Shaping a minibinder against the sulfurtransferase subunit TusB

A methionine near the end of a helix was the most distinctive residue of this site, its long, flexible side chain touched by both the helix and the sheet of the binder. It belonged to the target, sulfurtransferase complex subunit TusB from Methanomassiliicoccales.

The target sequence was: MRSKLFIMLKSPHEFTGYDLVRSMGEGAPSAALLFEDAVLFAANAKKGKEIGSVVKDVYVIKDDWEARGLPLAMPGFKIVDYSEAVDLIMERFEQTITV

The starting design, a minibinder of 63 residues, was: DRLEKFLSFAELFIEKYGLEVEKFEITSDNKVEIIAYKKDGSVRAKFVADIEGDLEELIVEKN

The two are predicted to dock like this:
């Protein structure tokens, strides 16, 4: 079982991959890394709790988050810059997959 | 510019981990595709963005 970092790109209203993330993340610690409009999961407590229930950790790309200027509704989500994201992908997880 | 951000992000991977670029092209459906790998076979990465620079796919496989 390989630890997985799920790259999420779609907004909370467009995202439909909860079952896939749950099933592929089974048996090993998994996380989500939110790019683009997916950062909006961090601004919506209902949607943020939904994705947080299927992965252990949620990371949010700083540049995408700051571009939107919204208050953080999910204080447990971790804001990371591109250099930290590279380290996550290369050093913390065995596989990275876009969902 | 979002495309410049995408290219810089891919460049961070390539530079930090000594990857070699196997492919860098605009595909027939107007996507920017970069494939990079480490020569010892330990890492292979695929980055895809649209022509405006919005990330569409990121896959990293490690052996």
């Amino acid at each position: 079982m390989r630890s997985k970092l799920f790259i999420m790109l779609k907004s909370p209203h467009e995202f439909t991959g909860y079952d896939l993330v749950r099933s592929m993340g089974e048996g090993a610690p998994s996380a989500a890394l939110l790019f683009e409009d997916a950062v909006l999961f961090a601004a919506n407590a209902k949607k943020g709790k939904e994705i947080g229930s299927v992965v252990k950790d949620v990371y949010v790309i700083k540049d995408d988050w700051e571009a939107r200027g919204l208050p953080l509704a999910m204080p447990g989500f971790k804001i990371v810059d591109y250099s930290e994201a590279v380290d996550l992908i290369m050093e913390r997880f065995e596989q990275t997959i876009t969902v | 510019d979002r495309l410049e951000k995408f290219l810089s992000f891919a460049e961070l991977f390539i530079e930090k981990y000594g990857l070699e670029v196997e492919k860098f092209e605009i595909t027939s459906d107007n996507k920017v595709e970069i494939i990079a790998y480490k020569k010892d076979g330990s890492v292979r990465a695929k980055f895809v963005a649209d022509i405006e620079g919005d990330l569409e796919e990121l896959i990293v496989e490690k052996n």

Nothing was measured in a laboratory: every structure and every effect was a computational prediction.

The methionine, Met90, formed a nonpolar surface with target Phe35, Tyr82, Val86 and Ile89. The binder's first helix laid Phe9, Leu12, Phe13 and Tyr17 across it, while Lys5 and Lys16 formed salt bridges with target Asp64 and Asp87. The binder's fourth strand ran beside the target strand carrying Thr96 and Thr98. Each trial made a substitution in the best design so far, called the template, and was judged against it.

In trial 1, Leu58Ser, in the binder's fourth strand, was predicted to destabilize the complex. Leucine had rested against target Ile7 while its backbone hydrogen-bonded to Thr98. With serine, the binder could not be placed reliably, so its contacts were unknown. A small polar side chain was probably a poor cover for this nonpolar spot, and the template kept leucine.

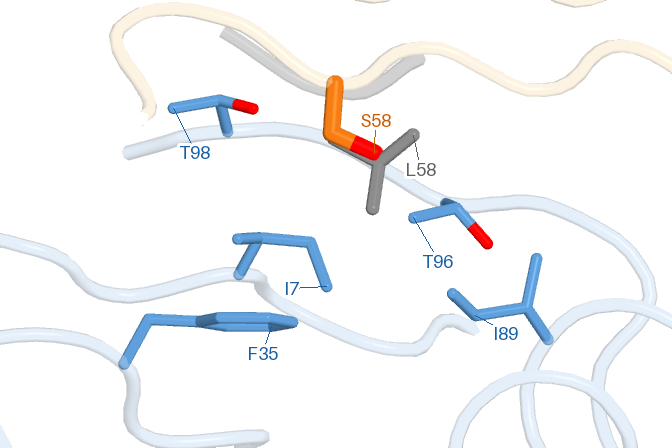
Leu58Ser is shown with target Ile7, Phe35 and Thr98, with the old side chain gray, the new one orange and target residues blue. Only one of the repeated predictions is pictured each time, with dashes for its possible hydrogen bonds; a bond that most other predictions lack is treated as absent in the text.

Trial 2 made Phe9Tyr in the first helix and was predicted to impair binding. Phenylalanine had sat among target Phe35, Tyr82, Ala85 and Val86, whereas the variant gave no trustworthy arrangement of the chains. Tyrosine adds only a hydroxyl, which may have lacked room or a hydrogen-bond partner in these surroundings. Phe9 stayed.

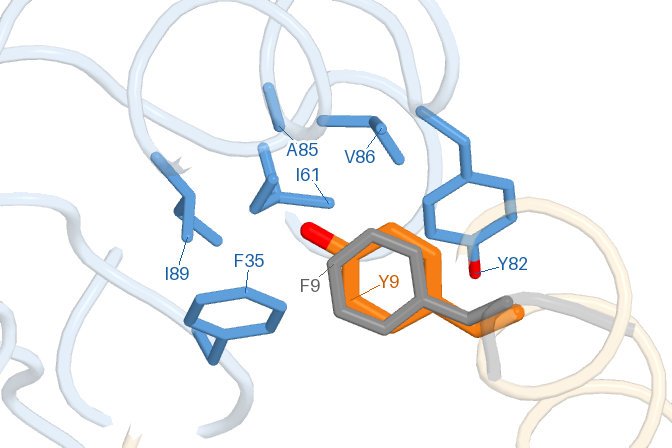
Phe9Tyr is shown among target Phe35, Tyr82, Ala85 and Val86.

Glu61Asp, on the fourth strand in trial 3, was predicted to stabilize the complex. Glutamate had made no lasting contact with the target, but aspartate hydrogen-bonded to target Gln95, and binder Leu12 gained contact with target Ser83. The shorter side chain may have held the same charge in a better-defined position. This variant became the template.

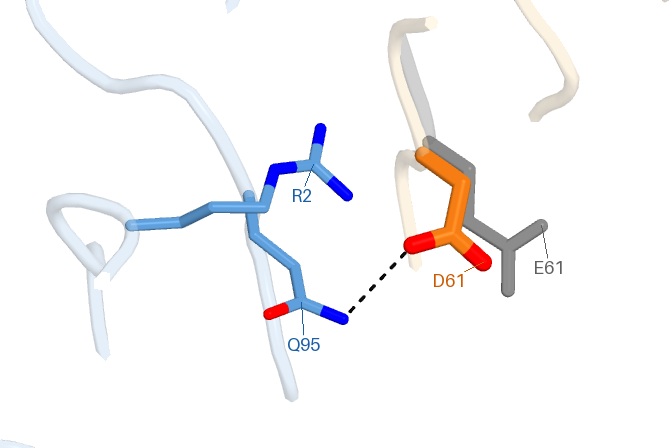
Glu61Asp is shown beside target Arg2 and Gln95.

Trial 4 introduced Leu55Ile in a binder loop, and binding was predicted to suffer. Both isomers touched target Leu9 and Phe35 and made a backbone hydrogen bond to Glu36, but isoleucine no longer packed against Glu36. Branching closer to the backbone probably gave a poorer fit for the same volume, and leucine was retained.

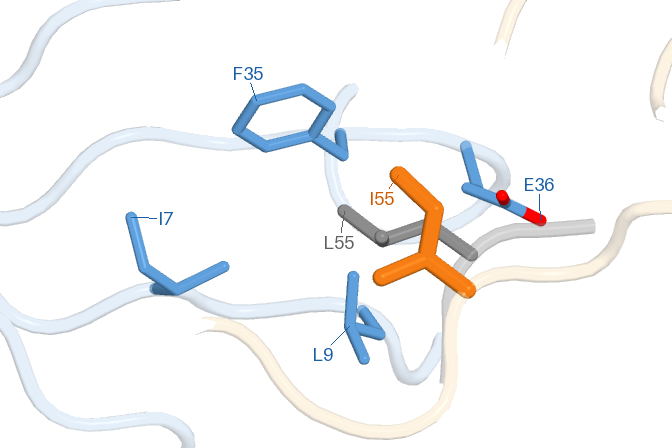
Leu55Ile is shown with target Leu9, Phe35 and Glu36.

In trial 5, Leu58His was predicted to destabilize the complex severely. In this template, leucine contacted target Ile7 and Phe35, and its backbone paired with that of Thr98. Histidine left the binder without a dependable placement. Its flat, polar ring seemed ill suited to a spot that had held a branched hydrocarbon, and it was discarded.

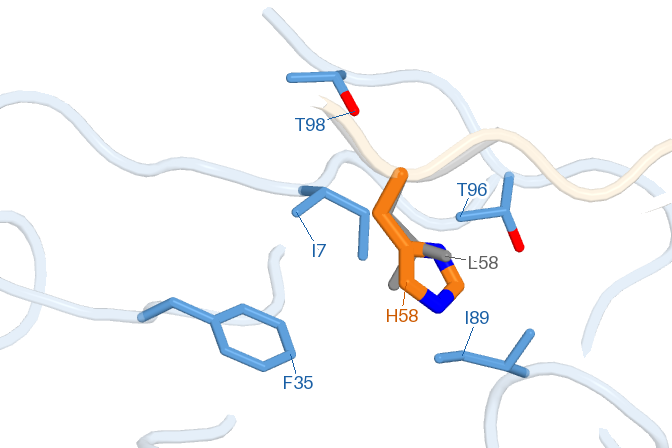
Leu58His is shown with target Ile7, Phe35 and Thr98.

Trial 6 reversed a charge on the fourth strand with Glu57Lys, which was predicted to impair binding. Glutamate and lysine alike only grazed target Leu9 and Thr98, so the contacts did not explain the loss. The template kept Glu57.

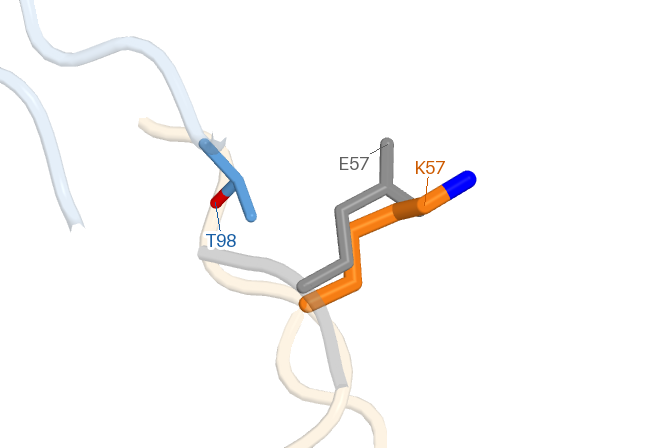
Glu57Lys is shown next to target Thr98.

With Val60Asn in trial 7, the complex was predicted to be less stable. This fourth-strand position kept its backbone hydrogen bond to target Thr96 and its contact with Ile89, but stopped packing against Thr96. Binder Leu58 gained contact with Ile89. Valine is nonpolar and favors strands, and asparagine probably gave up both advantages. Valine remained.

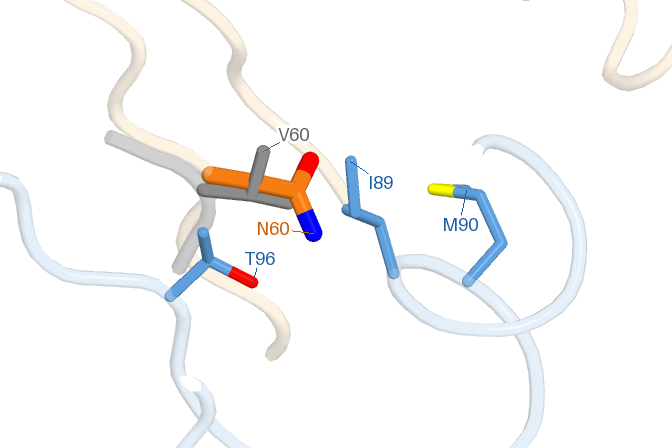
Val60Asn is shown with target Ile89, Met90 and Thr96.

Trial 8, Lys5Ser in the first helix, was predicted to impair binding. In the current template, lysine formed a salt bridge with target Asp63, while serine merely brushed Tyr82. Serine has neither the reach nor the charge to pair with that acid, which likely accounted for the result. Lys5 was kept.

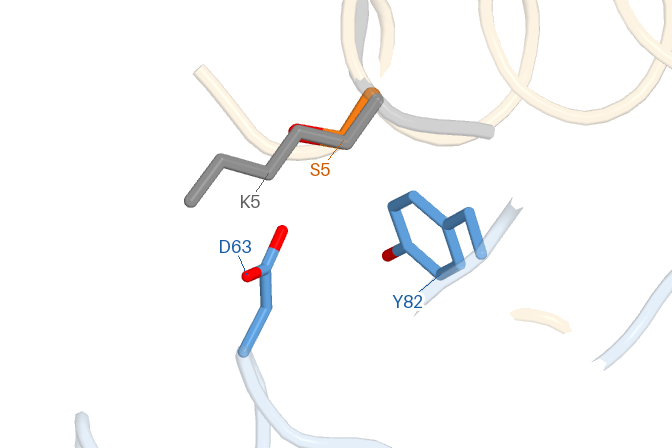
Lys5Ser is shown near target Asp63 and Tyr82.

Trial 9 placed Lys39Pro in a binder loop and was predicted to improve binding. Neither residue made a persistent contact with the target, and binder Leu12 lost its contact with target Ser83, so the interface offered no explanation. Proline restricts the backbone and may have steadied the binder's own fold. The substitution joined Glu61Asp in the template.

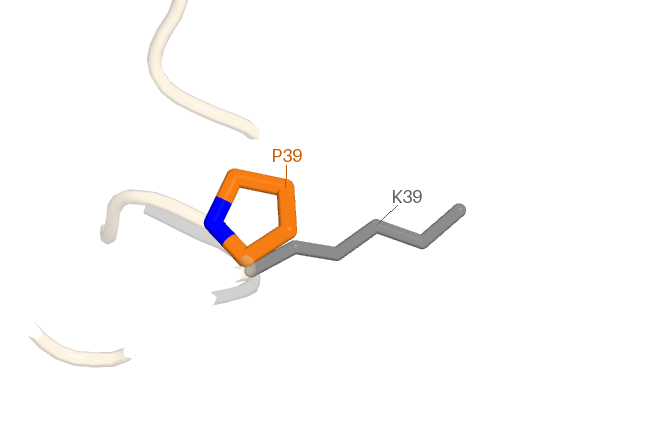
Lys39Pro is shown with no target residue close enough to be drawn.

In trial 10, Phe13Leu in the first helix was predicted to stabilize the complex. Phenylalanine had touched target Val86, Ile89 and Met90, and leucine kept only Val86 and Met90. Meanwhile, binder Leu12 exchanged contact with target Tyr82 for Ser83. The smaller side chain may have let the helix settle more comfortably, a reminder that touching more residues need not mean fitting better. Leu13 was carried forward.

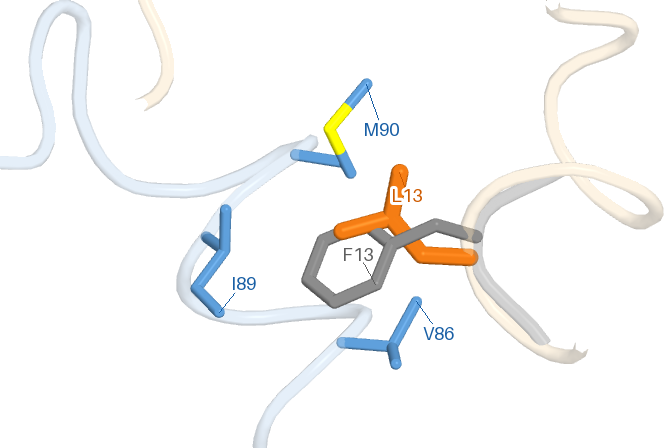
Phe13Leu is shown against target Val86, Ile89 and Met90.

Leu58Phe, in trial 11, was predicted to impair binding greatly. The ring still touched target Ile7 and a backbone hydrogen bond to Thr98 survived, but the one directly joining the two backbones there was lost. Binder Phe9 gained contact with target Ile89. The bulkier residue may have pried the strands apart, suggesting that nonpolar character alone was insufficient here. The template was unchanged.

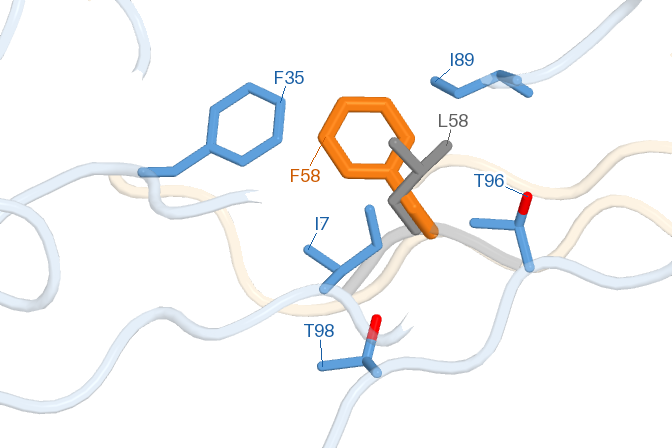
Leu58Phe is shown with target Ile7, Ile89 and Thr98.

Trial 12 lengthened a loop side chain with Asp54Glu and left predicted binding essentially unchanged. Either acid lay against target Glu36, placing negative charge near negative charge. The extra methylene presumably did nothing to relieve that pairing, and Asp54 stayed.

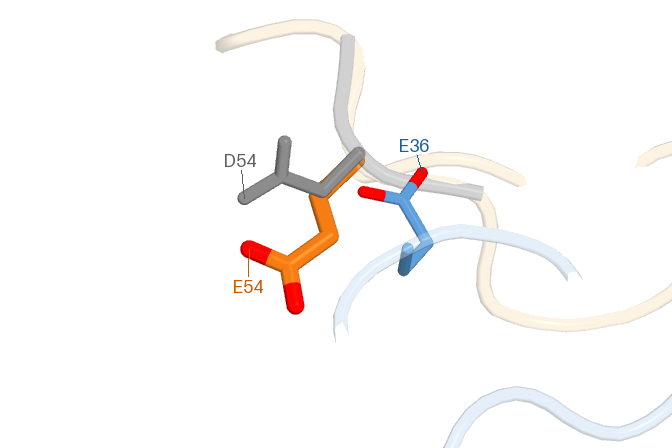
Asp54Glu is shown beside target Glu36.

In trial 13, Glu57Leu had no appreciable effect on the predicted stability of the complex. Leucine packed against target Thr98, which glutamate had only skimmed, but was not adopted. Since removing the negative charge was tolerated, the earlier loss with lysine may have come from adding a positive one.

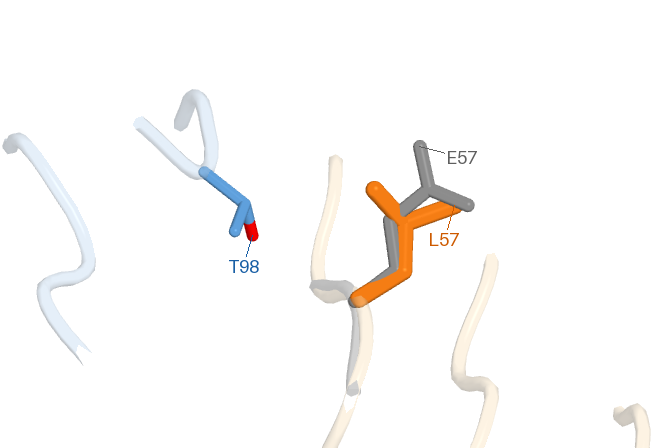
Glu57Leu is shown next to target Thr98.

Trial 14, Leu58Lys, was predicted to destabilize the complex strongly. Leucine had supplied packing against target Ile7 and backbone pairing with Thr98, and no credible binding geometry emerged with lysine. Despite its hydrocarbon stem, lysine ends in a charge that would probably be costly to bury here. Leucine stayed in the template.

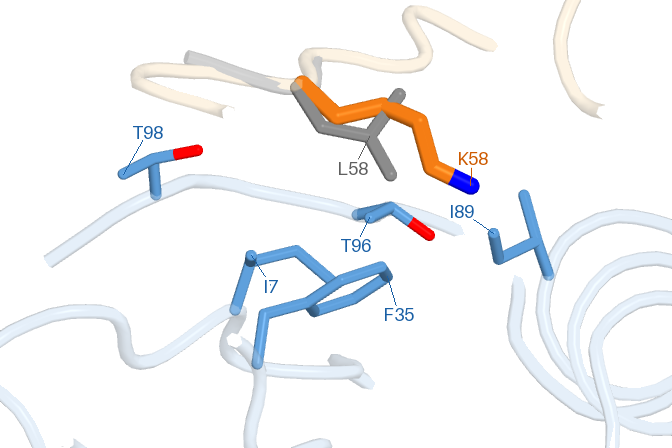
Leu58Lys is laid onto the template's pose, with target Ile7, Phe35 and Thr98.

For Leu13Asn in trial 15, the prediction was a large impairment of binding. Asparagine still touched target Val86 and Met90, but Val43, in the binder's third strand, lost contact with Met90, while binder Phe9 and Leu58 gained contact with Ile89. Asparagine resembles leucine in shape, so the likely problem was a polar amide pressed against side chains that could not satisfy its hydrogen bonds. Leu13 was retained.

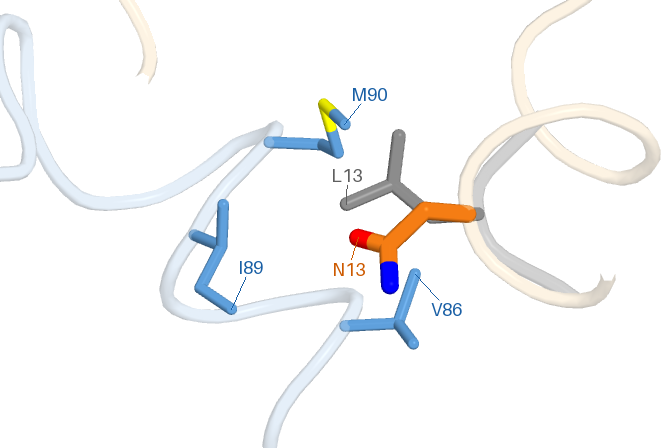
Leu13Asn is shown against target Val86, Ile89 and Met90.

In trial 16, Phe9Val was predicted to destabilize the complex markedly. The ring had spanned target Phe35, Tyr82 and Val86, whereas valine reached only Tyr82 and probably left a gap. Together with the tyrosine result, this suggested a need for a large side chain without a polar tip. The template kept Phe9.

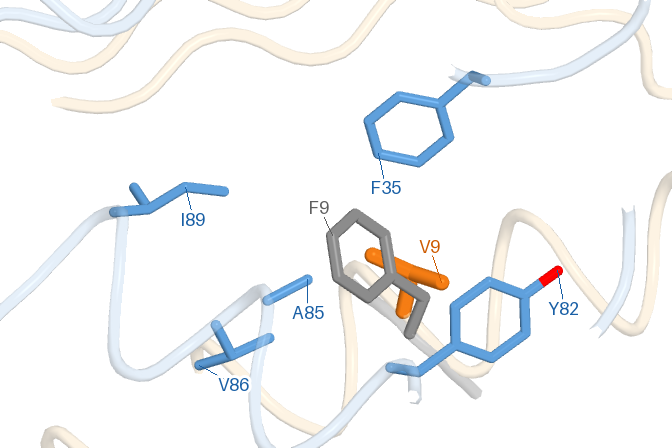
Phe9Val is shown among target Phe35, Tyr82 and Val86.

Trial 17 restored a starting residue with Asp61Glu and was predicted to leave binding about the same. By now aspartate scarcely reached target Arg2 and Gln95, while glutamate formed a salt bridge with Arg2 and both packed against and hydrogen-bonded to Gln95. These extra contacts brought no evident benefit, which cast doubt on the hydrogen bond as the reason for the gain in trial 3. Asp61 remained.

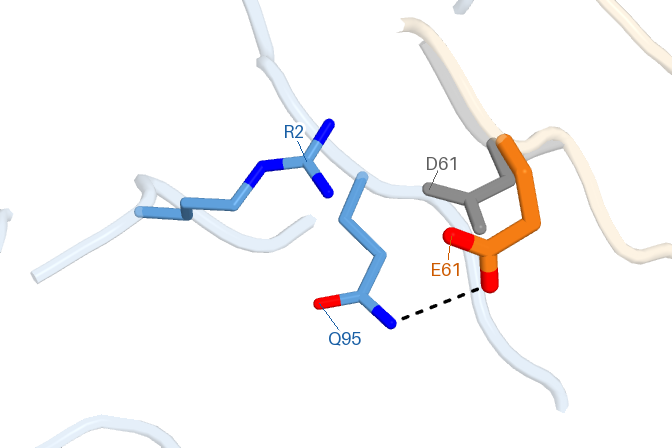
Asp61Glu is shown beside target Arg2 and Gln95.

Leu58Glu, in trial 18, was predicted to impair binding severely and was not kept. In place of leucine's packing against target Ile7 and pairing with Thr98, there was no reliable complex to inspect. A carboxylate is expensive to strip of water, and this nonpolar spot probably offered little in return.

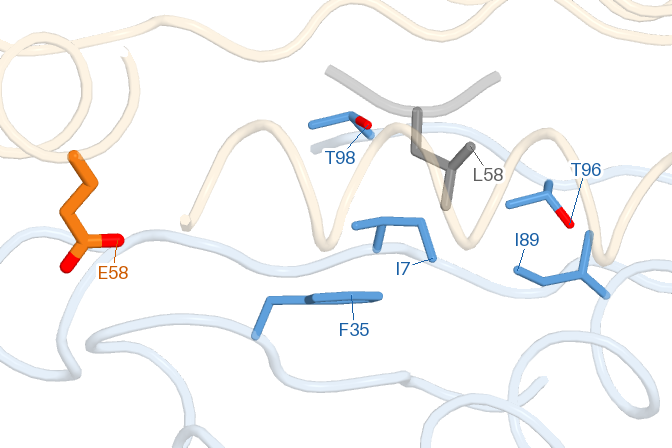
Leu58Glu is laid onto the template's pose, with target Ile7, Phe35 and Thr98.

In trial 19, Ile59Lys made little difference to predicted stability. Both residues had only marginal contact with target Thr96. Side chains alternate between the faces of a strand, so this one probably pointed away from the surface covered by binder Leu58 and Val60, leaving room for a charge. The template kept Ile59.

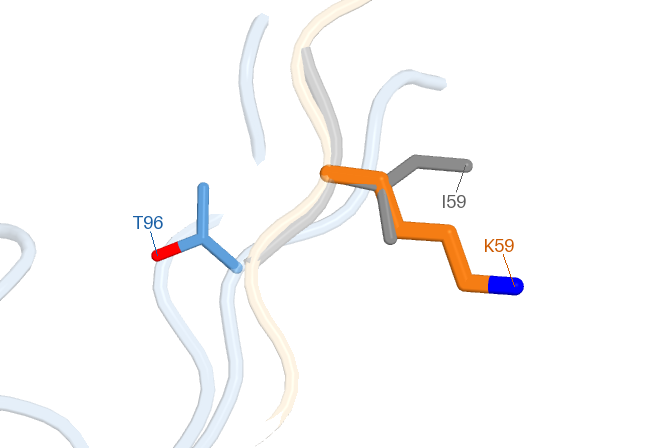
Ile59Lys is shown next to target Thr96.

The best design overall was the template established in trial 10, carrying Phe13Leu + Lys39Pro + Glu61Asp. It was predicted to bind far better than the starting design, and its interface was modelled with confidence.

Its sequence was: DRLEKFLSFAELLIEKYGLEVEKFEITSDNKVEIIAYKPDGSVRAKFVADIEGDLEELIVDKN

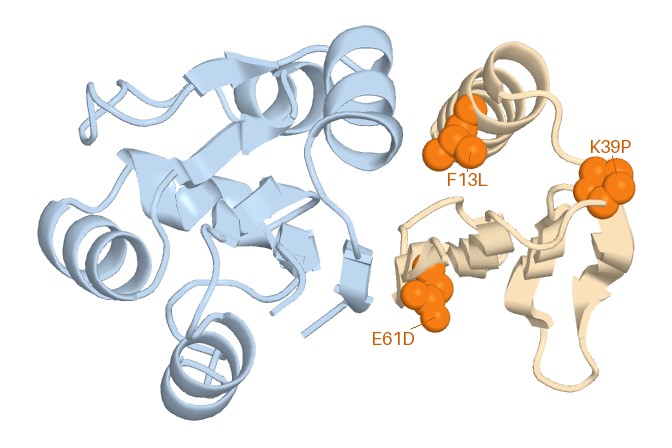
The final complex is shown with the target pale blue, the binder pale orange and the side chains from Phe13Leu + Lys39Pro + Glu61Asp as orange spheres.

Taken together, the predictions favored a binder helix with closely fitted nonpolar side chains. Position 9 did best with phenylalanine against target Phe35, Tyr82 and Val86, and position 13 with leucine against Val86 and Met90. At the edge, position 5 favored a long, positive side chain able to reach target Asp63. Binder Leu12, Tyr17, Val43 and Lys62 completed the cover around target Val86 and Met90, and Lys16 paired with target Asp87, although none of these was tested by substitution.

The predictions also favored a binder strand paired with the backbone of target Thr96 and Thr98, carrying leucine at 58 and valine at 60, with leucine at 55 in the preceding loop. Position 58 accepted none of the small, aromatic or charged replacements tried. Binder positions 54, 59 and 61 were more forgiving, and proline at 39 helped without touching the target. The things to avoid, by these predictions, were polar groups at binder positions 9, 13, 58 and 60, too little bulk at 9, extra bulk at 13 or 58, branching near the backbone at 55, and lysine at 57.